# Shaping a nanobody against a DUF3168 helix

An arginine projects from a helix near the N-terminus of a DUF3168 domain-containing protein from Hyphomicrobiales. That helix and the loops around it form the site for the nanobody examined here. All structures and outcomes below are computational predictions, untested by experiment.

Target sequence: MSAPSHELVGLATARLRTYAPLTALIGANRVFLRVPDEERPPYVAMGEAVTRRSDVTCRRSTTVDLTVHAYSISSNSLQDVRAIADAVATALHDYPLALPTKRLVTLEHHGERVFYDVDGITGHAVVDFAAIIETP

Starting nanobody: EVQLVESGGGLVQAGGSLRLSCAASGFTLRISLPYWYRQAPGKEREWVAAIDPGGNIYYADSVKGRFTISRDNSKNTVYLQMNSLKPEDTAVYYCNVDDLEDLEYGPSYWGQGTQVTVSS

Residues are numbered sequentially along each chain, without an antibody numbering scheme. The arginine is target R17, and it forms a salt bridge with binder D98. The binder's three CDR loops lie against the site, while its framework residues Y37 and W110 meet target N29, and W47 meets target T18.

Mutations are always in the binder. Each design is made from, and compared with, the best so far, called the reference.

## 1. Positions 56 and 98

The first design combines N to R at position 56, in CDR2, with D to Y at position 98, in CDR3. The asparagine grazes target A98, and the aspartate pairs with target R17.

The predicted verdict on binding is unfavorable, and the start remains the reference. No reliable pose emerges. Losing the charge opposite R17 is a plausible cause, but the two effects cannot be separated.

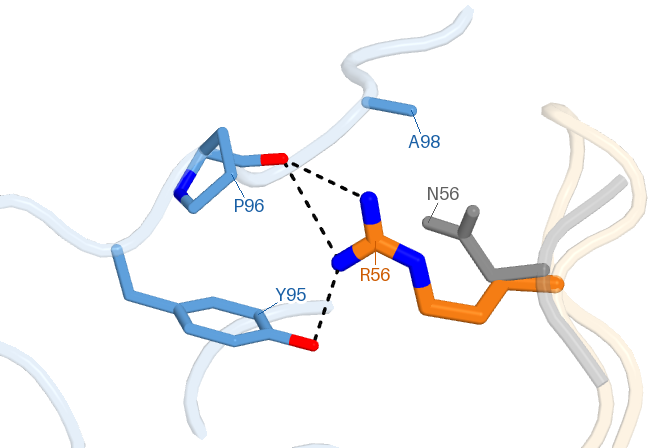
N to R at position 56 beside target Y95, P96 and A98, with the old side chain gray, the new one orange and target residues blue. Throughout, dashed lines are the polar contacts of just the one model drawn; the text goes by what most predictions agree on, which may be fewer bonds.

## 2. Position 54

The mutation is G to Q at position 54, a CDR2 residue that only brushes target A98.

With glutamine installed, the nanobody is expected to be an inferior binder, and the reference stands. Its placement becomes uncertain. Glycine allows backbone angles that other residues resist, so the loop may need that freedom or lack room for a side chain.

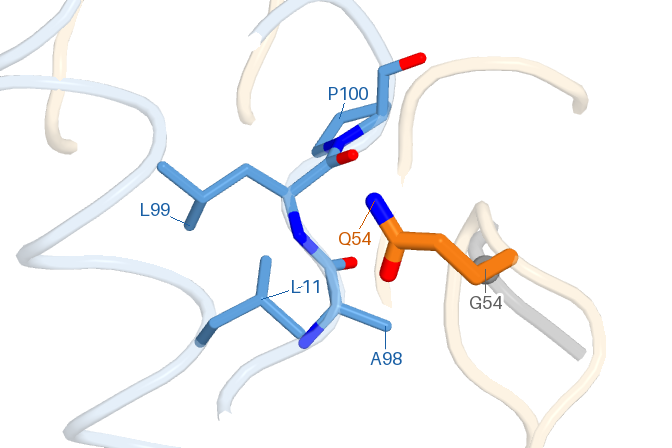
G to Q at position 54, overlaid on the earlier pose, near target L11, A98, L99 and P100.

## 3. Position 100

This design makes L to G at position 100, in CDR3. The leucine rests against target G10.

The variant is predicted to bind worse and is set aside. It has no dependable pose. A glycine in the target helix leaves an open patch that leucine can cover, and removing the leucine side chain probably leaves it bare.

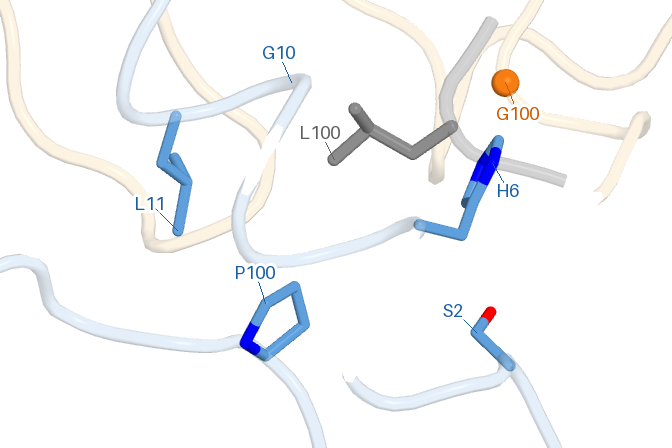
L to G at position 100, with target H6, G10 and L11.

## 4. Position 103

Here the mutation is L to M at position 103, where CDR3 makes glancing contact with target H6.

Modelled binding is impaired, so leucine stays. The complex is no longer well defined, and so marginal a contact does not explain why.

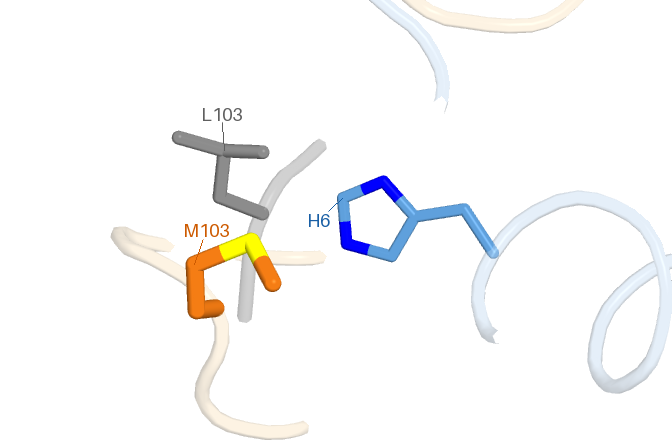
L to M at position 103, near target H6.

## 5. Positions 100 and 105

CDR3 receives L to F at position 100 and Y to F at position 105. The leucine covers target G10. The tyrosine lies against target V9 and L33 and hydrogen bonds to the backbone of target G47.

Against the reference, predicted binding is worse, and neither mutation is kept. No trustworthy pose is found. A rigid ring may fit poorly over G10, though the lost hydroxyl could also matter here.

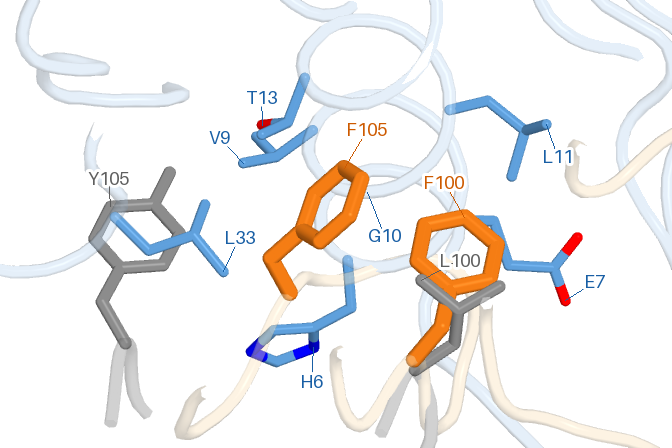
L to F at position 100 and Y to F at position 105, overlaid on the earlier pose, with target V9, G10 and L33.

## 6. Positions 33 and 53

This design pairs L to N at position 33, in CDR1, with P to L at position 53, in CDR2. The leucine contacts target G10, and the proline contacts target P100.

The computed verdict is strongly favorable, and the design becomes the reference. Binder N33 hydrogen bonds to the backbone of target G10, while binder L53 reaches target M1, L11 and P100. An amide suits accessible backbone, and leucine can span more nonpolar surface than proline. Either or both may account for the gain.

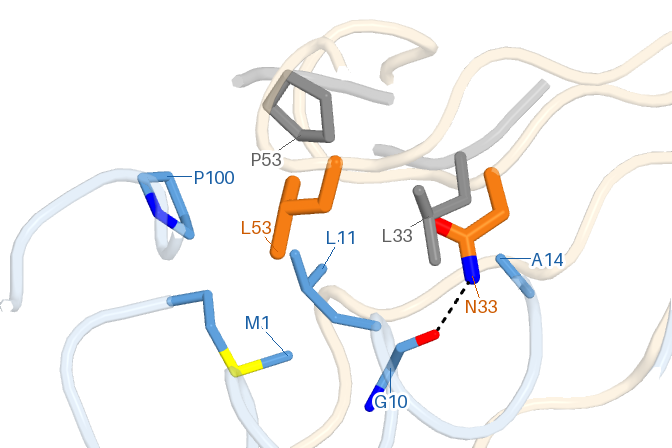
L to N at position 33 and P to L at position 53, among target M1, G10, L11 and P100.

## 7. Positions 52 and 100

The mutations are D to E at position 52, in CDR2, and L to V at position 100. The original residues lie against target L11 and G10, respectively.

With both installed, the nanobody is predicted to be a far inferior binder, and the reference holds. It cannot be placed with confidence. Glutamate may crowd the space beside L11, or valine may fit poorly at G10.

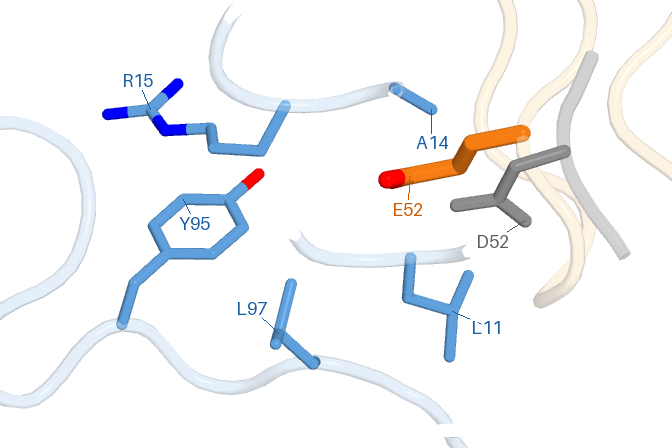
D to E at position 52, with target L11, A14, R15 and Y95.

## 8. Position 105

Now Y to F at position 105 is made alone. In the current reference, the tyrosine contacts target V9 and L33 but no longer shows its hydrogen bond to target G47.

This variant is modelled as binding better and becomes the reference. Phenylalanine keeps those contacts and adds target H6. The ring apparently does the useful work on this largely nonpolar patch. The result also shifts suspicion in design 5 toward position 100, although the background differs.

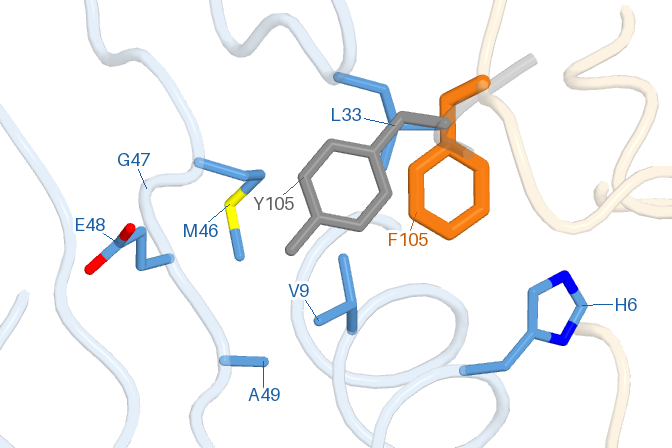
Y to F at position 105, beside target H6, V9, L33 and G47.

## 9. Position 98

The mutation is D to W at position 98. The aspartate forms the salt bridge with target R17 and also touches target L33.

Predicted binding is severely impaired, and aspartate is retained. No clear pose survives. As with tyrosine in design 1, a bulky neutral ring replaces the arginine's partner, so lost charge and crowding are both likely costs.

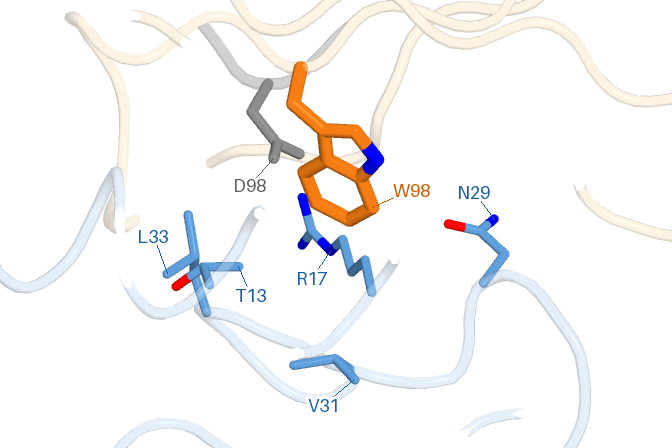
D to W at position 98, near target T13, R17 and L33.

## 10. Position 104

This design makes E to H at position 104, a CDR3 residue with no persistent target contact.

It is predicted to bind better than the reference and takes its place. Histidine makes no lasting contact either, so the interface offers no direct explanation. An effect on loop shape or charge is possible.

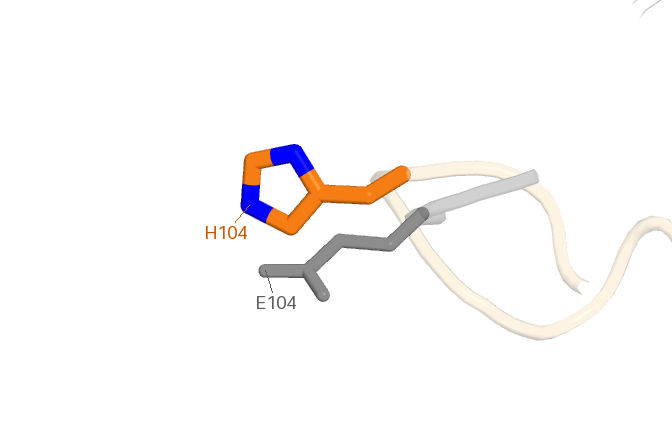
E to H at position 104, with no target residue close enough to draw.

## 11. Position 107

The mutation is P to E at position 107, where CDR3 skims target R34.

The predicted verdict is favorable, making this the new reference. Binder E107 forms a salt bridge with R34, a likely source of the gain. The loop also adjusts: the backbone of binder L100 trades its hydrogen bond to target H6 for one to target S2, and binder D102 now hydrogen bonds to H6.

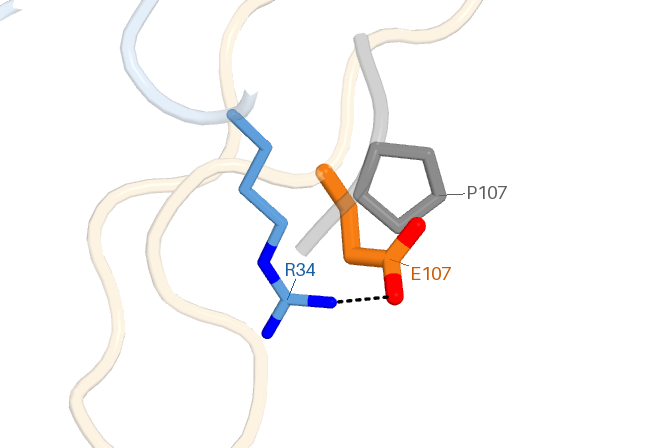
P to E at position 107, beside target R34.

## 12. Positions 52 and 102

This design combines D to M at position 52 with D to Y at position 102, in CDR3. The former aspartate touches target L11, and the latter hydrogen bonds to target H6.

The result is expected to be a much poorer binder and is dropped. Binder M52 contacts target L11 and A14, and binder Y102 lies against H6 without the hydrogen bond. Binder Y37 gains contact with target A28, and binder Y58 a hydrogen bond to target Y95. However, binder L53 leaves target E7, and binder N56 loses both packing and a hydrogen bond at target A98.

Methionine may displace CDR2, the lost bond to H6 may be costly, or both. New contacts do not guarantee a better interface.

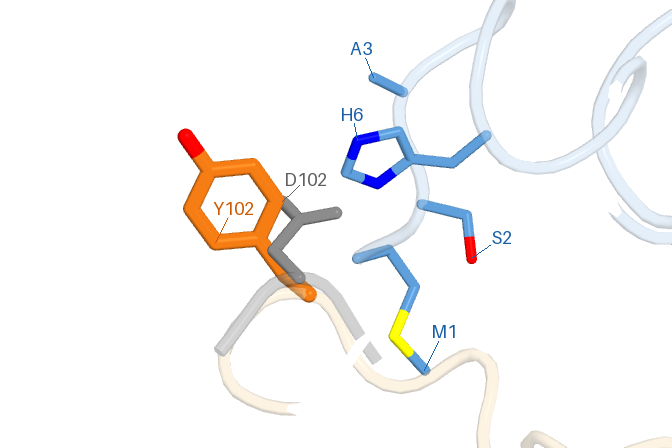
D to Y at position 102, with target M1, S2, A3 and H6.

## 13. Position 101

The mutation is E to D at position 101, a CDR3 residue in faint contact with target S2.

The variant is predicted to bind about as well, so the reference is unchanged. Aspartate hydrogen bonds to the backbone of target M1, and binder Y37 picks up target A28. A bond to a chain end, which is often mobile, may be worth little.

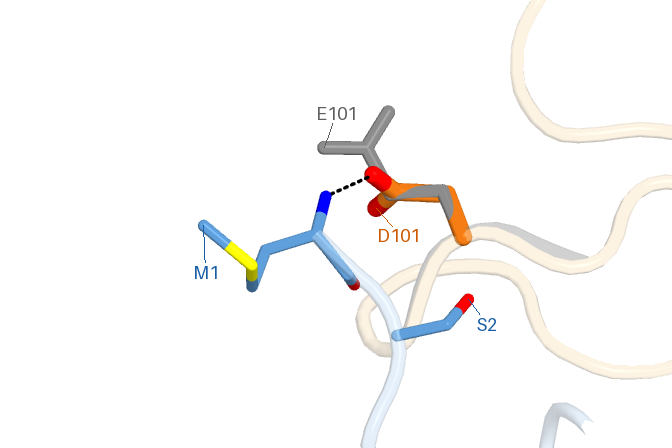
E to D at position 101, near target M1 and S2.

## 14. Position 105

This design makes F to Y at position 105. The phenylalanine contacts target H6, V9 and L33, and its backbone hydrogen bonds to target R34.

Computed binding is preserved, and the reference keeps phenylalanine. Tyrosine lies against H6 and L33 and hydrogen bonds to the backbone of target H6 and G10, while binder Y37 again meets target A28. These gains may offset the lost V9 and R34 contacts. The advantage of phenylalanine in design 8 thus seems to depend on context.

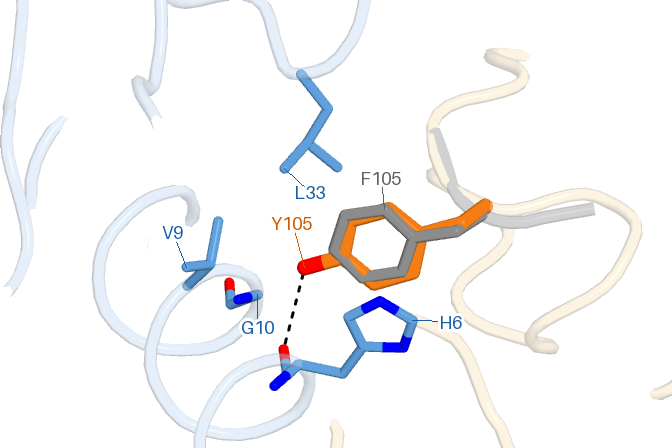
F to Y at position 105, with target H6, V9, G10 and L33.

## 15. Position 100

Here L to V at position 100 is made alone. The leucine covers target G10, and its backbone hydrogen bonds to target S2.

Relative to the reference, predicted binding is far worse, so leucine stays. Valine keeps both interactions, which leaves the loss unexplained by contacts alone. Its shorter, beta-branched side chain may fill the space poorly or strain the loop. It could also suffice to explain design 7, leaving the effect of glutamate at position 52 unknown.

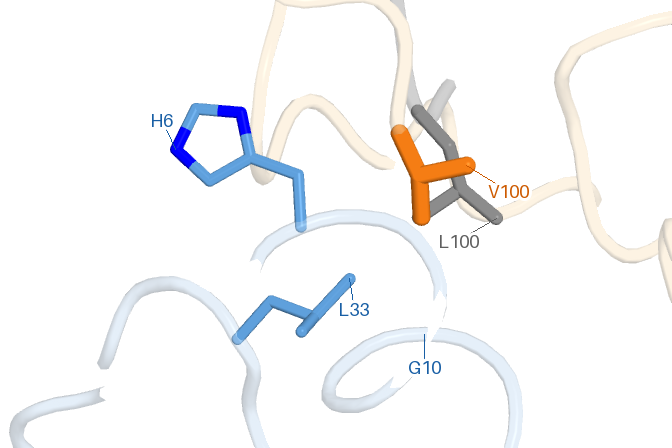
L to V at position 100, beside target H6, G10 and L33.

## 16. Position 35

The mutation is Y to R at position 35, in CDR1. The tyrosine lies across target A14 and R17.

The modelled verdict is strongly unfavorable, and the reference stands. No credible pose remains. Arginine removes a flat packing surface and would put positive charge beside target R17, probably causing repulsion.

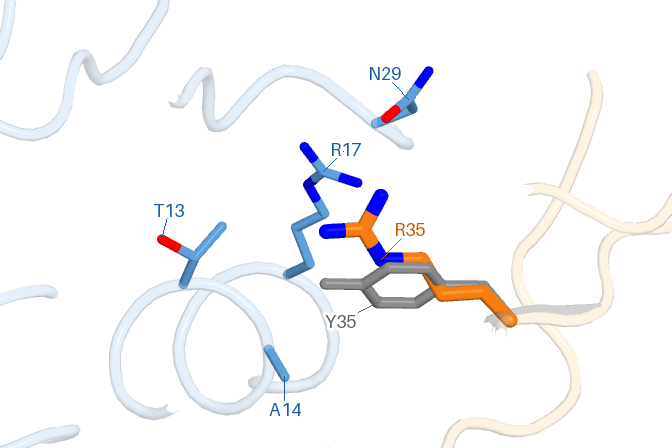
Y to R at position 35, overlaid on the earlier pose, near target T13, A14, R17 and N29.

## 17. Position 105

This design makes F to E at position 105, replacing the ring that contacts target H6, V9 and L33. The residue's backbone also bonds to target R34.

With glutamate installed, the nanobody is predicted to be an inferior binder, and phenylalanine remains. Glutamate only grazes R34, and binder N96 loses its hydrogen bond to target R17. A carboxylate is probably a poor substitute for a ring on this patch.

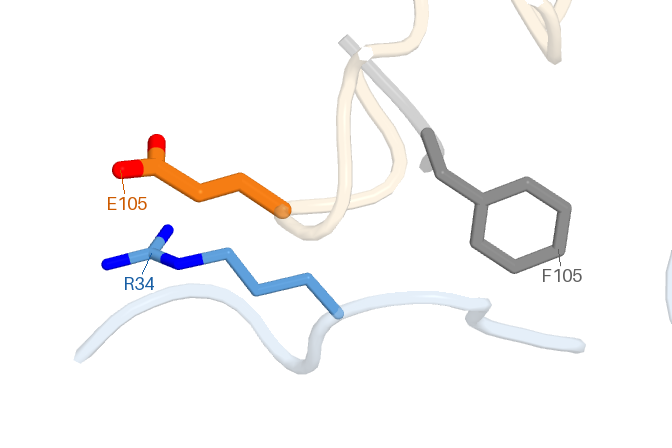
F to E at position 105, with the old binder overlaid on the new pose, near target R34.

## What the target wants from a binder

The best overall is design 11, predicted to bind far better than the start and with a confidently modelled interface. It carries L to N at position 33, P to L at position 53, E to H at position 104, Y to F at position 105 and P to E at position 107.

Final nanobody: EVQLVESGGGLVQAGGSLRLSCAASGFTLRISNPYWYRQAPGKEREWVAAIDLGGNIYYADSVKGRFTISRDNSKNTVYLQMNSLKPEDTAVYYCNVDDLEDLHFGESYWGQGTQVTVSS

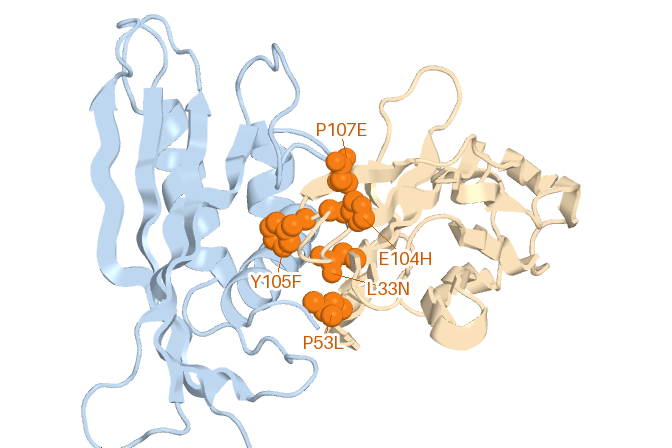
The final complex, with the target pale blue, the binder pale orange and side chains that differ from the start as orange spheres.

The predictions favor acidic partners for the target's arginines: binder D98 at R17 and binder E107 at R34. Binder N96 and the ring of binder Y35 also meet R17. Along the helix, they favor leucine at binder position 100 over target G10, and an aromatic ring, phenylalanine or tyrosine, at position 105 against target H6 and L33.

Binder N33, bonding to the target G10 backbone, and binder L53, against target P100, are favored as a pair. Binder H104 is favored for unclear reasons.

The predictions argue against a bulky neutral residue at binder position 98, arginine at 35, glycine or valine at 100, and glutamate at 105. They also favor keeping binder G54 and L103, despite their light contacts. Binder D52, N56 and D102 are reasonable to retain, though their replacements fared worse only in combination with other mutations.